Engineer: The target is the UPF0145 protein Ta0182: MSDVIMVNTEYIPGKRIVKVFGTIWGITVRSRGLGGNLVAGLRSLAGGEIKEYTKMLSDARNTAMERLQSAAEQIGANAVINVRFDSSDIGQVMTEIVAYGTAVLVEDVTDNIQRVGLS

The starting design is a 75-residue minibinder: SAEAKFFAILAEFRKARAKMFDDLFEKEPKLAAKLFEEYKKKHGGDDEETFFKFLASIMDKFSDLLHDKFQKRLQ

The predicted pose of the binder on its target:
Amino acid sequence: MSDVIMVNTEYIPGKRIVKVFGTIWGITVRSRGLGGNLVAGLRSLAGGEIKEYTKMLSDARNTAMERLQSAAEQIGANAVINVRFDSSDIGQVMTEIVAYGTAVLVEDVTDNIQRVGLS
Amino acid sequence: SAEAKFFAILAEFRKARAKMFDDLFEKEPKLAAKLFEEYKKKHGGDDEETFFKFLASIMDKFSDLLHDKFQKRLQ
């Protein structure tokens, strides 16, 4: 497993940024299930499609995050900061999830970071 | 701004991906049919939902093929 740090903040406690690689992304495309609102309406009467759609979105987010992490590793980053998600539909049948953030190289702070954290 | 640049490049990526998708199905329909048969053999199913999952898998693969080219432009 990779040890790339992934945060939605611009700061990682105990670390300092020594190199900025720029923005990177990870993208996943998945089917929304059977297309069209009519089919979705029929399935929601049974209740099962809502749970399946929620699981699909969760899996898609996880895959997009894994791909973002891999993109960081490929360029030599050990952290991604300001991680964000963008979700969009492709027509009525597919969903795209984009995870993106700033790839950086961080190192441990060996000075007085604990003392300055009180102010 | 860096965010505006990111979304501009993402928009170009989406257009390139759409063109690859359209070219496959419009210009190489026999290849598209072969890929769908291979998809059905590997994943099971032969219904409309299976076809939509196949389409998503093609878009996902095209995203992967385009990733490095557009990723470098963000650098």

Where do they meet?

Analyst: Binder helices 1 and 3 lie against the target's strands. Binder F6, F13, H67 and F70 are among the residues around target W25, while binder A56 and M59 cover target V29 and M94. Binder R14 forms salt bridges with target D86 and E96, and binder D60 with target R30 and R67. All structures and binding outcomes here are computed predictions, not measurements.

Engineer: Each step builds on the incumbent, the best design so far. What does the swap R14→Y do?

Analyst: It is expected to hurt. Tyrosine touches and hydrogen-bonds to target E96, but the salt bridges to target D86 and E96 are gone. This acidic patch probably prefers a positive partner.

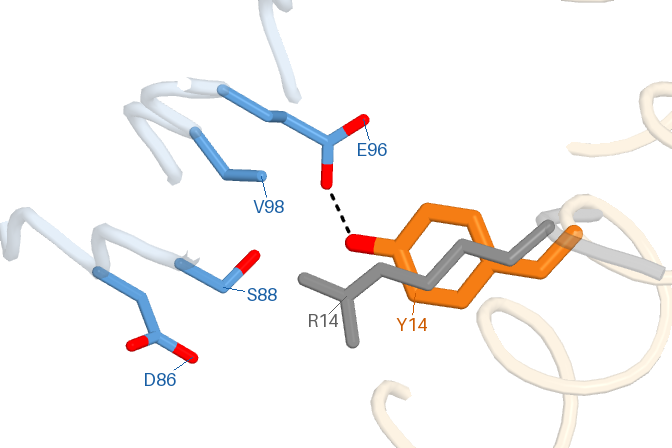
R14→Y, with the old side chain gray, the new one orange, and target D86, S88, E96 and V98 blue. Each close-up shows one of several predicted models, with close polar atoms joined by dashes; the text goes by what most predictions agree on, which may be fewer bonds.

Engineer: What about F70→Y?

Analyst: This is expected to help, and it becomes the incumbent. Either ring rests against target W25, and binder Q71 loses a hydrogen bond to the backbone of target T23, so the contacts don't explain the gain.

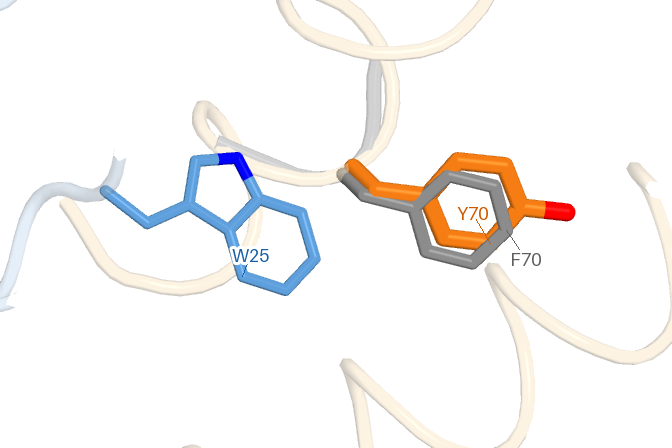
F70→Y beside target W25.

Engineer: And F6→Y/F7→D?

Analyst: The pair is expected to hurt. Binder Y6 trades packing against target T23 for a hydrogen bond to target D86, which loses its salt bridge with binder R14. Aspartate at 7 gives up the contact with target Y100. Either swap could be responsible.

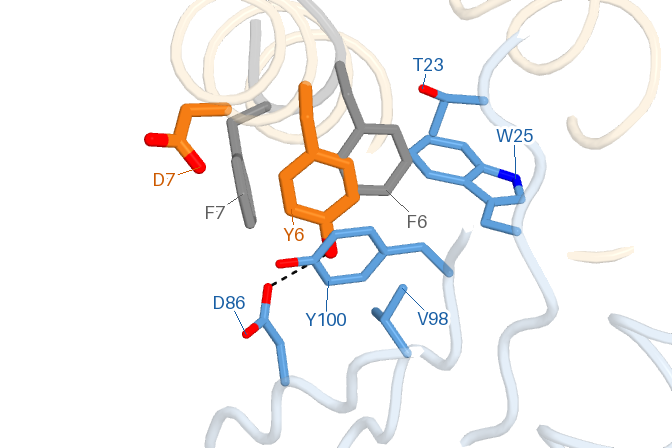
F6→Y/F7→D with target T23, W25, D86 and Y100.

Engineer: How does D60→E fare?

Analyst: No real change is expected, so D60 stays. Glutamate keeps the salt bridges to target R30 and R67 and the hydrogen bond to the backbone of target V29, adding some packing. The site seems to accept either length of acid.

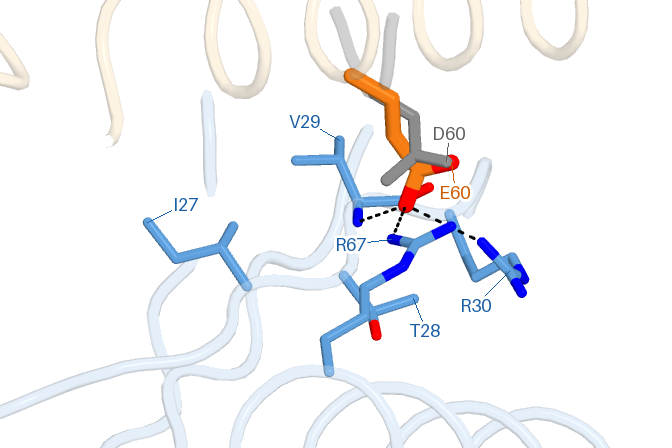
D60→E among target T28, V29, R30 and R67.

Engineer: What happens with F6→M/F13→M/D60→K?

Analyst: That is expected to hurt badly. The binder can't be placed reliably, so its new contacts are unknown. Removing rings from target W25 and bringing lysine toward target R30 and R67 are both plausible costs.

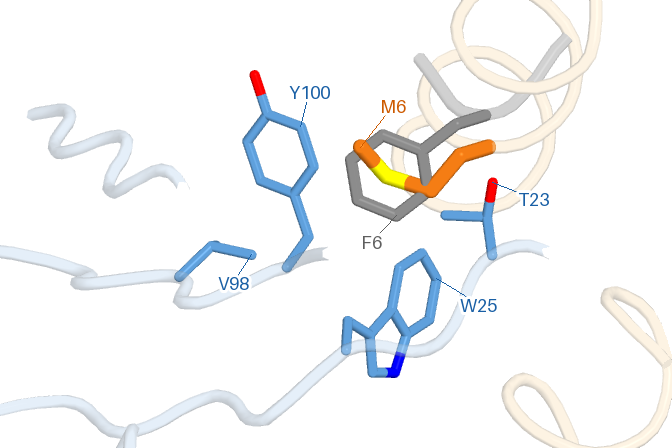
F6→M with target T23, W25, V98 and Y100.

Engineer: And R17→Y/M59→V/Y70→I?

Analyst: This step is also expected to hurt greatly, and no dependable binding arrangement emerges. It removes a positive partner for target E96, shortens the side chain reaching target V29, I90 and M94, and takes a ring away from target W25. Their effects can't be separated.

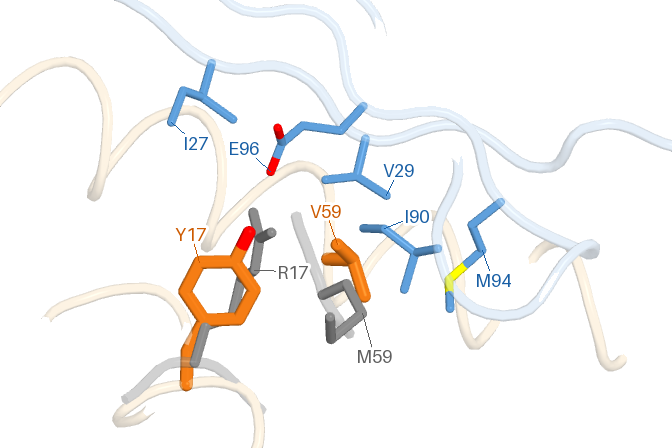
M59→V and R17→Y laid onto the earlier design's pose, with target V29, I90, M94 and E96.

Engineer: What of F13→D/L55→G/L74→Q?

Analyst: Expect it to hurt severely, with the binder's position left uncertain. Every swap removes a hydrophobic side chain, including the ring against target W25 and I27. Glycine may also loosen helix 3.

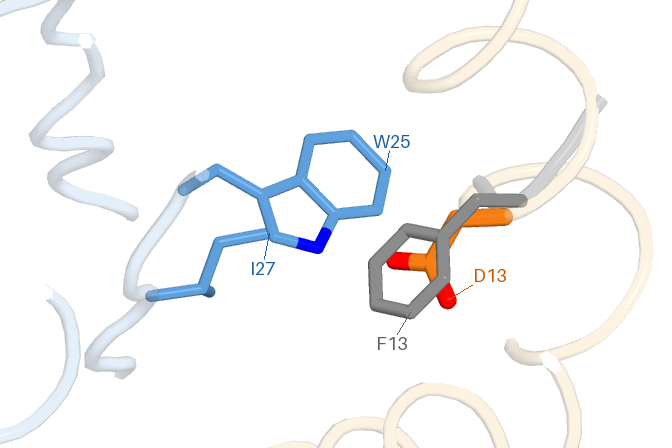
F13→D laid onto the earlier design's pose, beside target W25 and I27.

Engineer: How about D60→Q/Q71→Y?

Analyst: Together they are expected to hurt a great deal. Glutamine at 60 hydrogen-bonds to the target backbone and target R67, but being neutral forms no salt bridges. Tyrosine at 71 lies against target I24 and A71, and binder positions 67 and 71 lose their hydrogen bonds to the backbone of target W25. Lost charge pairing and lost backbone bonds may both matter.

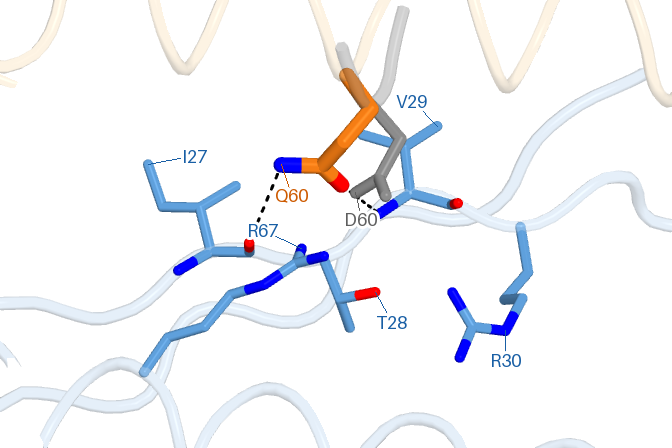
D60→Q with target I27, V29, R30 and R67.

Engineer: What does E3→D/R17→W/H67→Y do?

Analyst: It is expected to hurt heavily. Tryptophan at 17 settles against target V29, I90 and M94, replacing the salt bridge to target E96. Binder D3 has no stable contact, while binder Y67 keeps histidine's contacts with target W25. The whole binder shifts, and its A56 leaves target V29 and S31, so the new packing may come at the expense of the old fit.

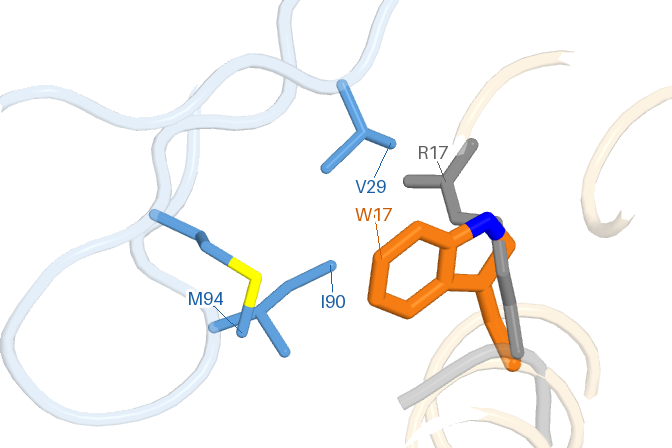
R17→W with target V29, I90 and M94, the old binder laid onto the new pose.

Engineer: And D60→Y/S63→I?

Analyst: These are expected to hurt sharply. Isoleucine packs against target I27 and V29, which serine only grazes. Tyrosine hydrogen-bonds to target R67 but gives up the salt bridges and the bond to the backbone of target V29. Added packing apparently can't replace the acid, though isoleucine could carry its own cost.

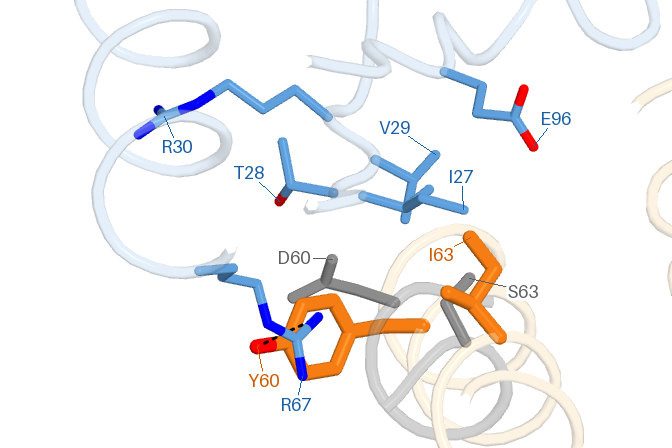
D60→Y/S63→I among target I27, V29, R30 and R67.

Engineer: What about F6→Y alone?

Analyst: By itself, it is expected to hurt. Tyrosine again leaves target T23 and hydrogen-bonds to target D86, while binder R14 loses its salt bridge there and binder F7 comes off target Y100. The hydroxyl may compete with the arginine for that acid, so a new hydrogen bond can be a net loss.

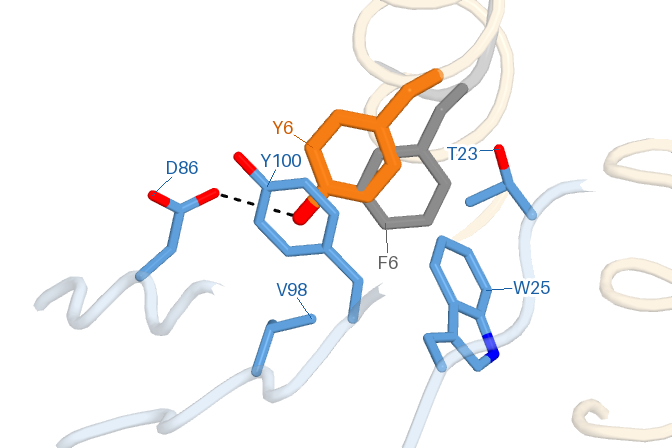
F6→Y with target T23, W25, D86 and Y100.

Engineer: How does F52→L/A56→I compare?

Analyst: The expectation is that it hurts. Leucine still meets target V93, and isoleucine keeps alanine's neighbours, target V29, R30, S31 and M94. Farther along, binder Y70 loses touch with target W25. Crowding at 56 is possible, but the contacts don't settle the cause.

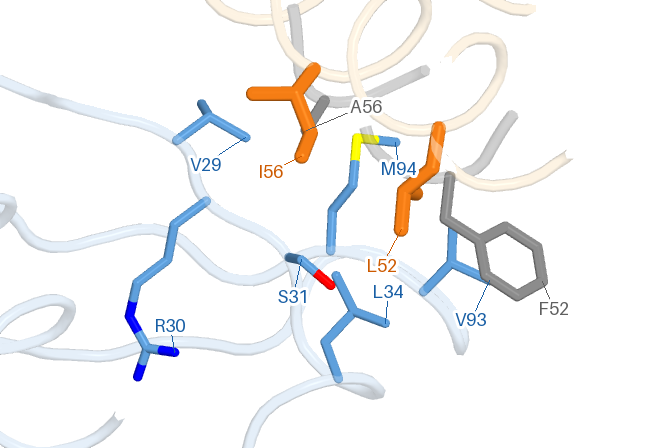
F52→L/A56→I against target V29, R30, S31, V93 and M94.

Engineer: And D68→E/Q75→E?

Analyst: They are expected to make little difference, and the incumbent stands. Both binder positions at most brush the target, before and after, which probably explains the tolerance.

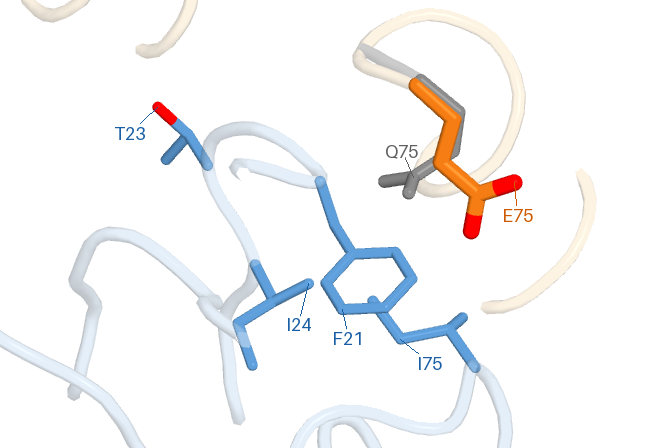
Q75→E near target F21, T23, I24 and I75.

Engineer: What comes of F7→L/L74→Y?

Analyst: This pair is expected to hurt a lot. Tyrosine gains contact with target G22 and a hydrogen bond to target T23. However, leucine at 7 doesn't hold target Y100, and binder F13 slips off target W25. The lost aromatic packing may outweigh the gains.

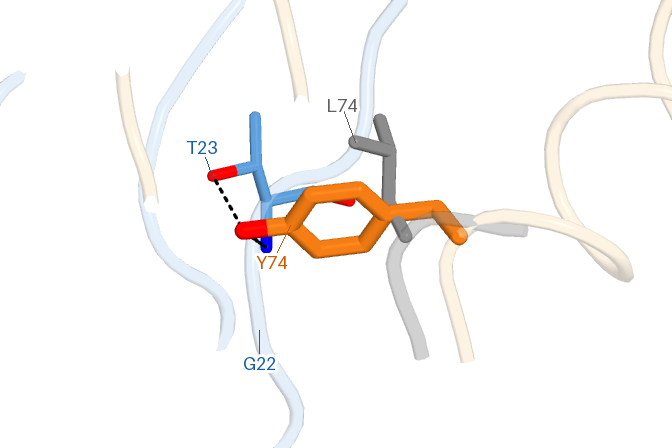
L74→Y beside target G22 and T23.

Engineer: And F6→Y/M59→W/L74→H?

Analyst: It is expected to hurt badly, leaving no trustworthy picture of the complex. F6→Y is already unfavourable alone. Tryptophan may also be too bulky for methionine's place against target V29, I90 and M94, but this step doesn't isolate it.

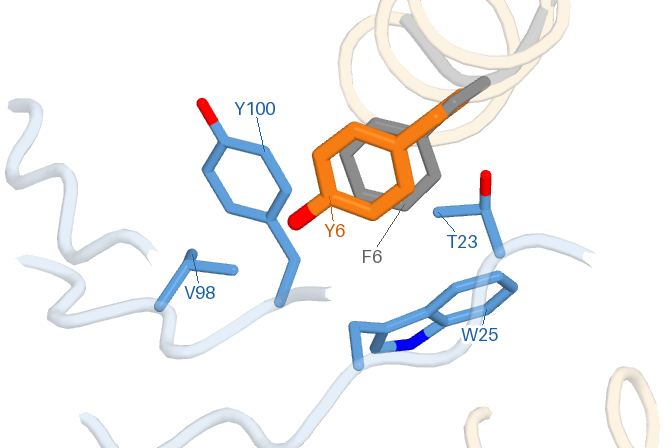
F6→Y near target T23, W25, V98 and Y100.

Engineer: What does L74→I do?

Analyst: It should neither help nor hurt, so L74 remains. Isoleucine keeps the contact with target T23 and also reaches target W25. A similar hydrophobic side chain seems to serve equally well.

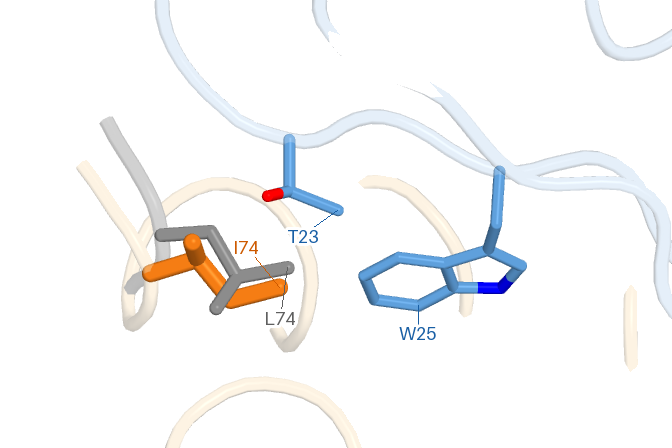
L74→I with target T23 and W25.

Engineer: How about F52→N/D64→L/H67→Y?

Analyst: This combination is expected to help, and all three swaps enter the incumbent. Leucine at 64 packs against target R67, whereas aspartate has no lasting contact. Binder N52 still meets target V93, and binder Y67 keeps the packing and backbone hydrogen bond at target W25, although binder Y70 loses its packing there and binder Q71 its backbone bond. Leucine against arginine's hydrocarbon stem is a plausible gain, but no single swap can take the credit.

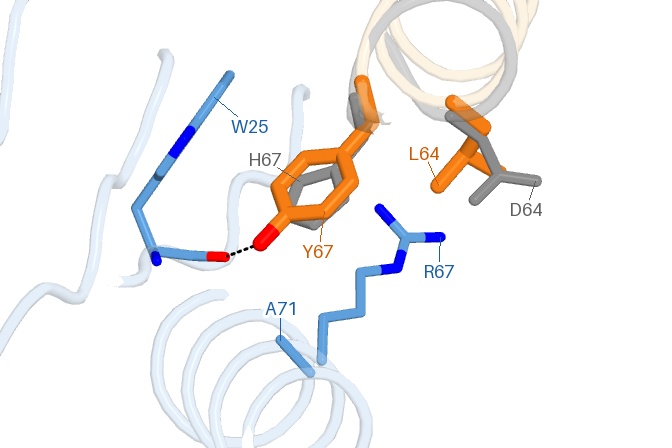
H67→Y and D64→L with target W25, R67 and A71.

Engineer: And I9→V/A18→Q?

Analyst: Expect these to help; both are carried forward. Neither side chain at 9 holds the target steadily, and glutamine at 18 only skims target I90, so the contacts offer little explanation.

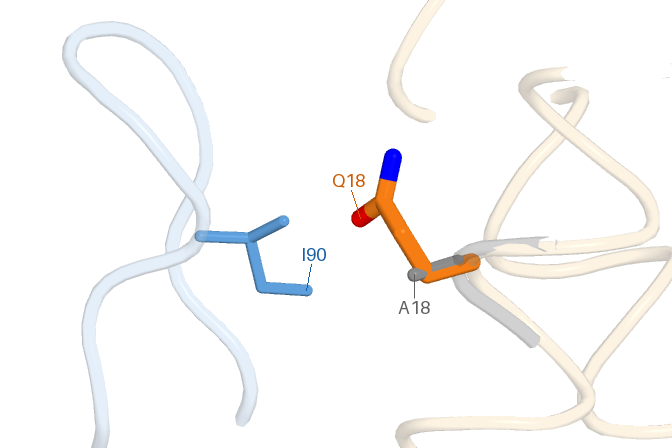
A18→Q near target I90.

Engineer: What about F51→Y?

Analyst: The swap is expected to help and joins the incumbent. Neither ring has a steady target contact, and the only new feature is binder E49 approaching the like-charged target E52. That doesn't account for the improvement.

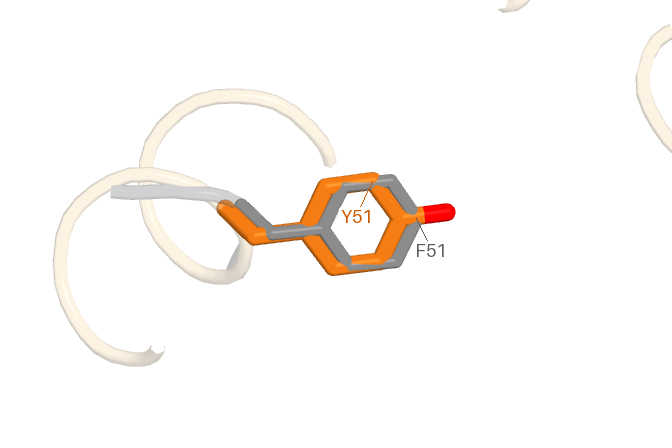
F51→Y, with no target residue close enough to draw.

Engineer: Which design is best overall?

Analyst: The one carrying I9→V/A18→Q/F51→Y/F52→N/D64→L/H67→Y/F70→Y, which has a confidently modelled interface and is predicted to bind far better than the start: SAEAKFFAVLAEFRKARQKMFDDLFEKEPKLAAKLFEEYKKKHGGDDEETYNKFLASIMDKFSLLLYDKYQKRLQ

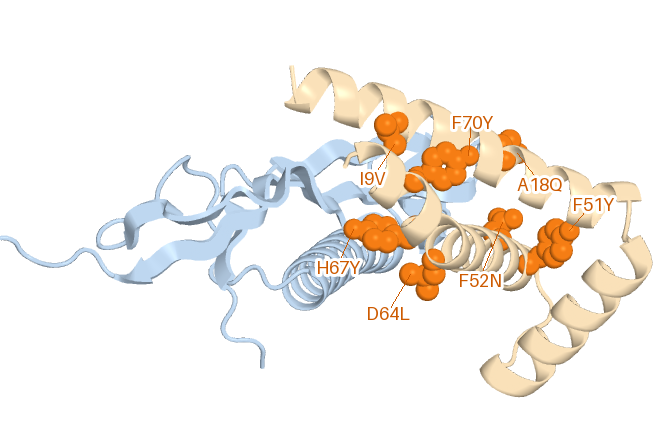
The final complex, with the target pale blue, the binder pale orange, and side chains that differ from the start as orange spheres.

Engineer: So what does this target want from a binder?

Analyst: The predictions favor matched charges beside a hydrophobic face. At binder position 60, that means aspartate or glutamate, facing target R67 and the backbone of target V29. Every step removing that acid fares far worse, though always with other swaps present. The target's acidic patch at D86 and E96 favors arginine at binder position 14, and probably at 17.

For packing, they favor phenylalanines at binder positions 6, 7 and 13, over target W25 and Y100, and leucine or isoleucine at 74, by target T23. Binder A56 and M59 suit target V29 and M94, while binder Y67 and Q71 hydrogen-bond to the target backbone. Much of this rests on grouped swaps, as does the case for binder L64 against target R67. Tyrosines at binder positions 51 and 70 are each expected to help, for reasons the contacts leave open.

The predictions argue against tyrosine at 6 or 14 and, less directly, against losing the acid at 60, stripping rings from helix 1, or adding bulk at 56 and 59. Extra contacts tend not to pay when they displace a salt bridge or established aromatic packing.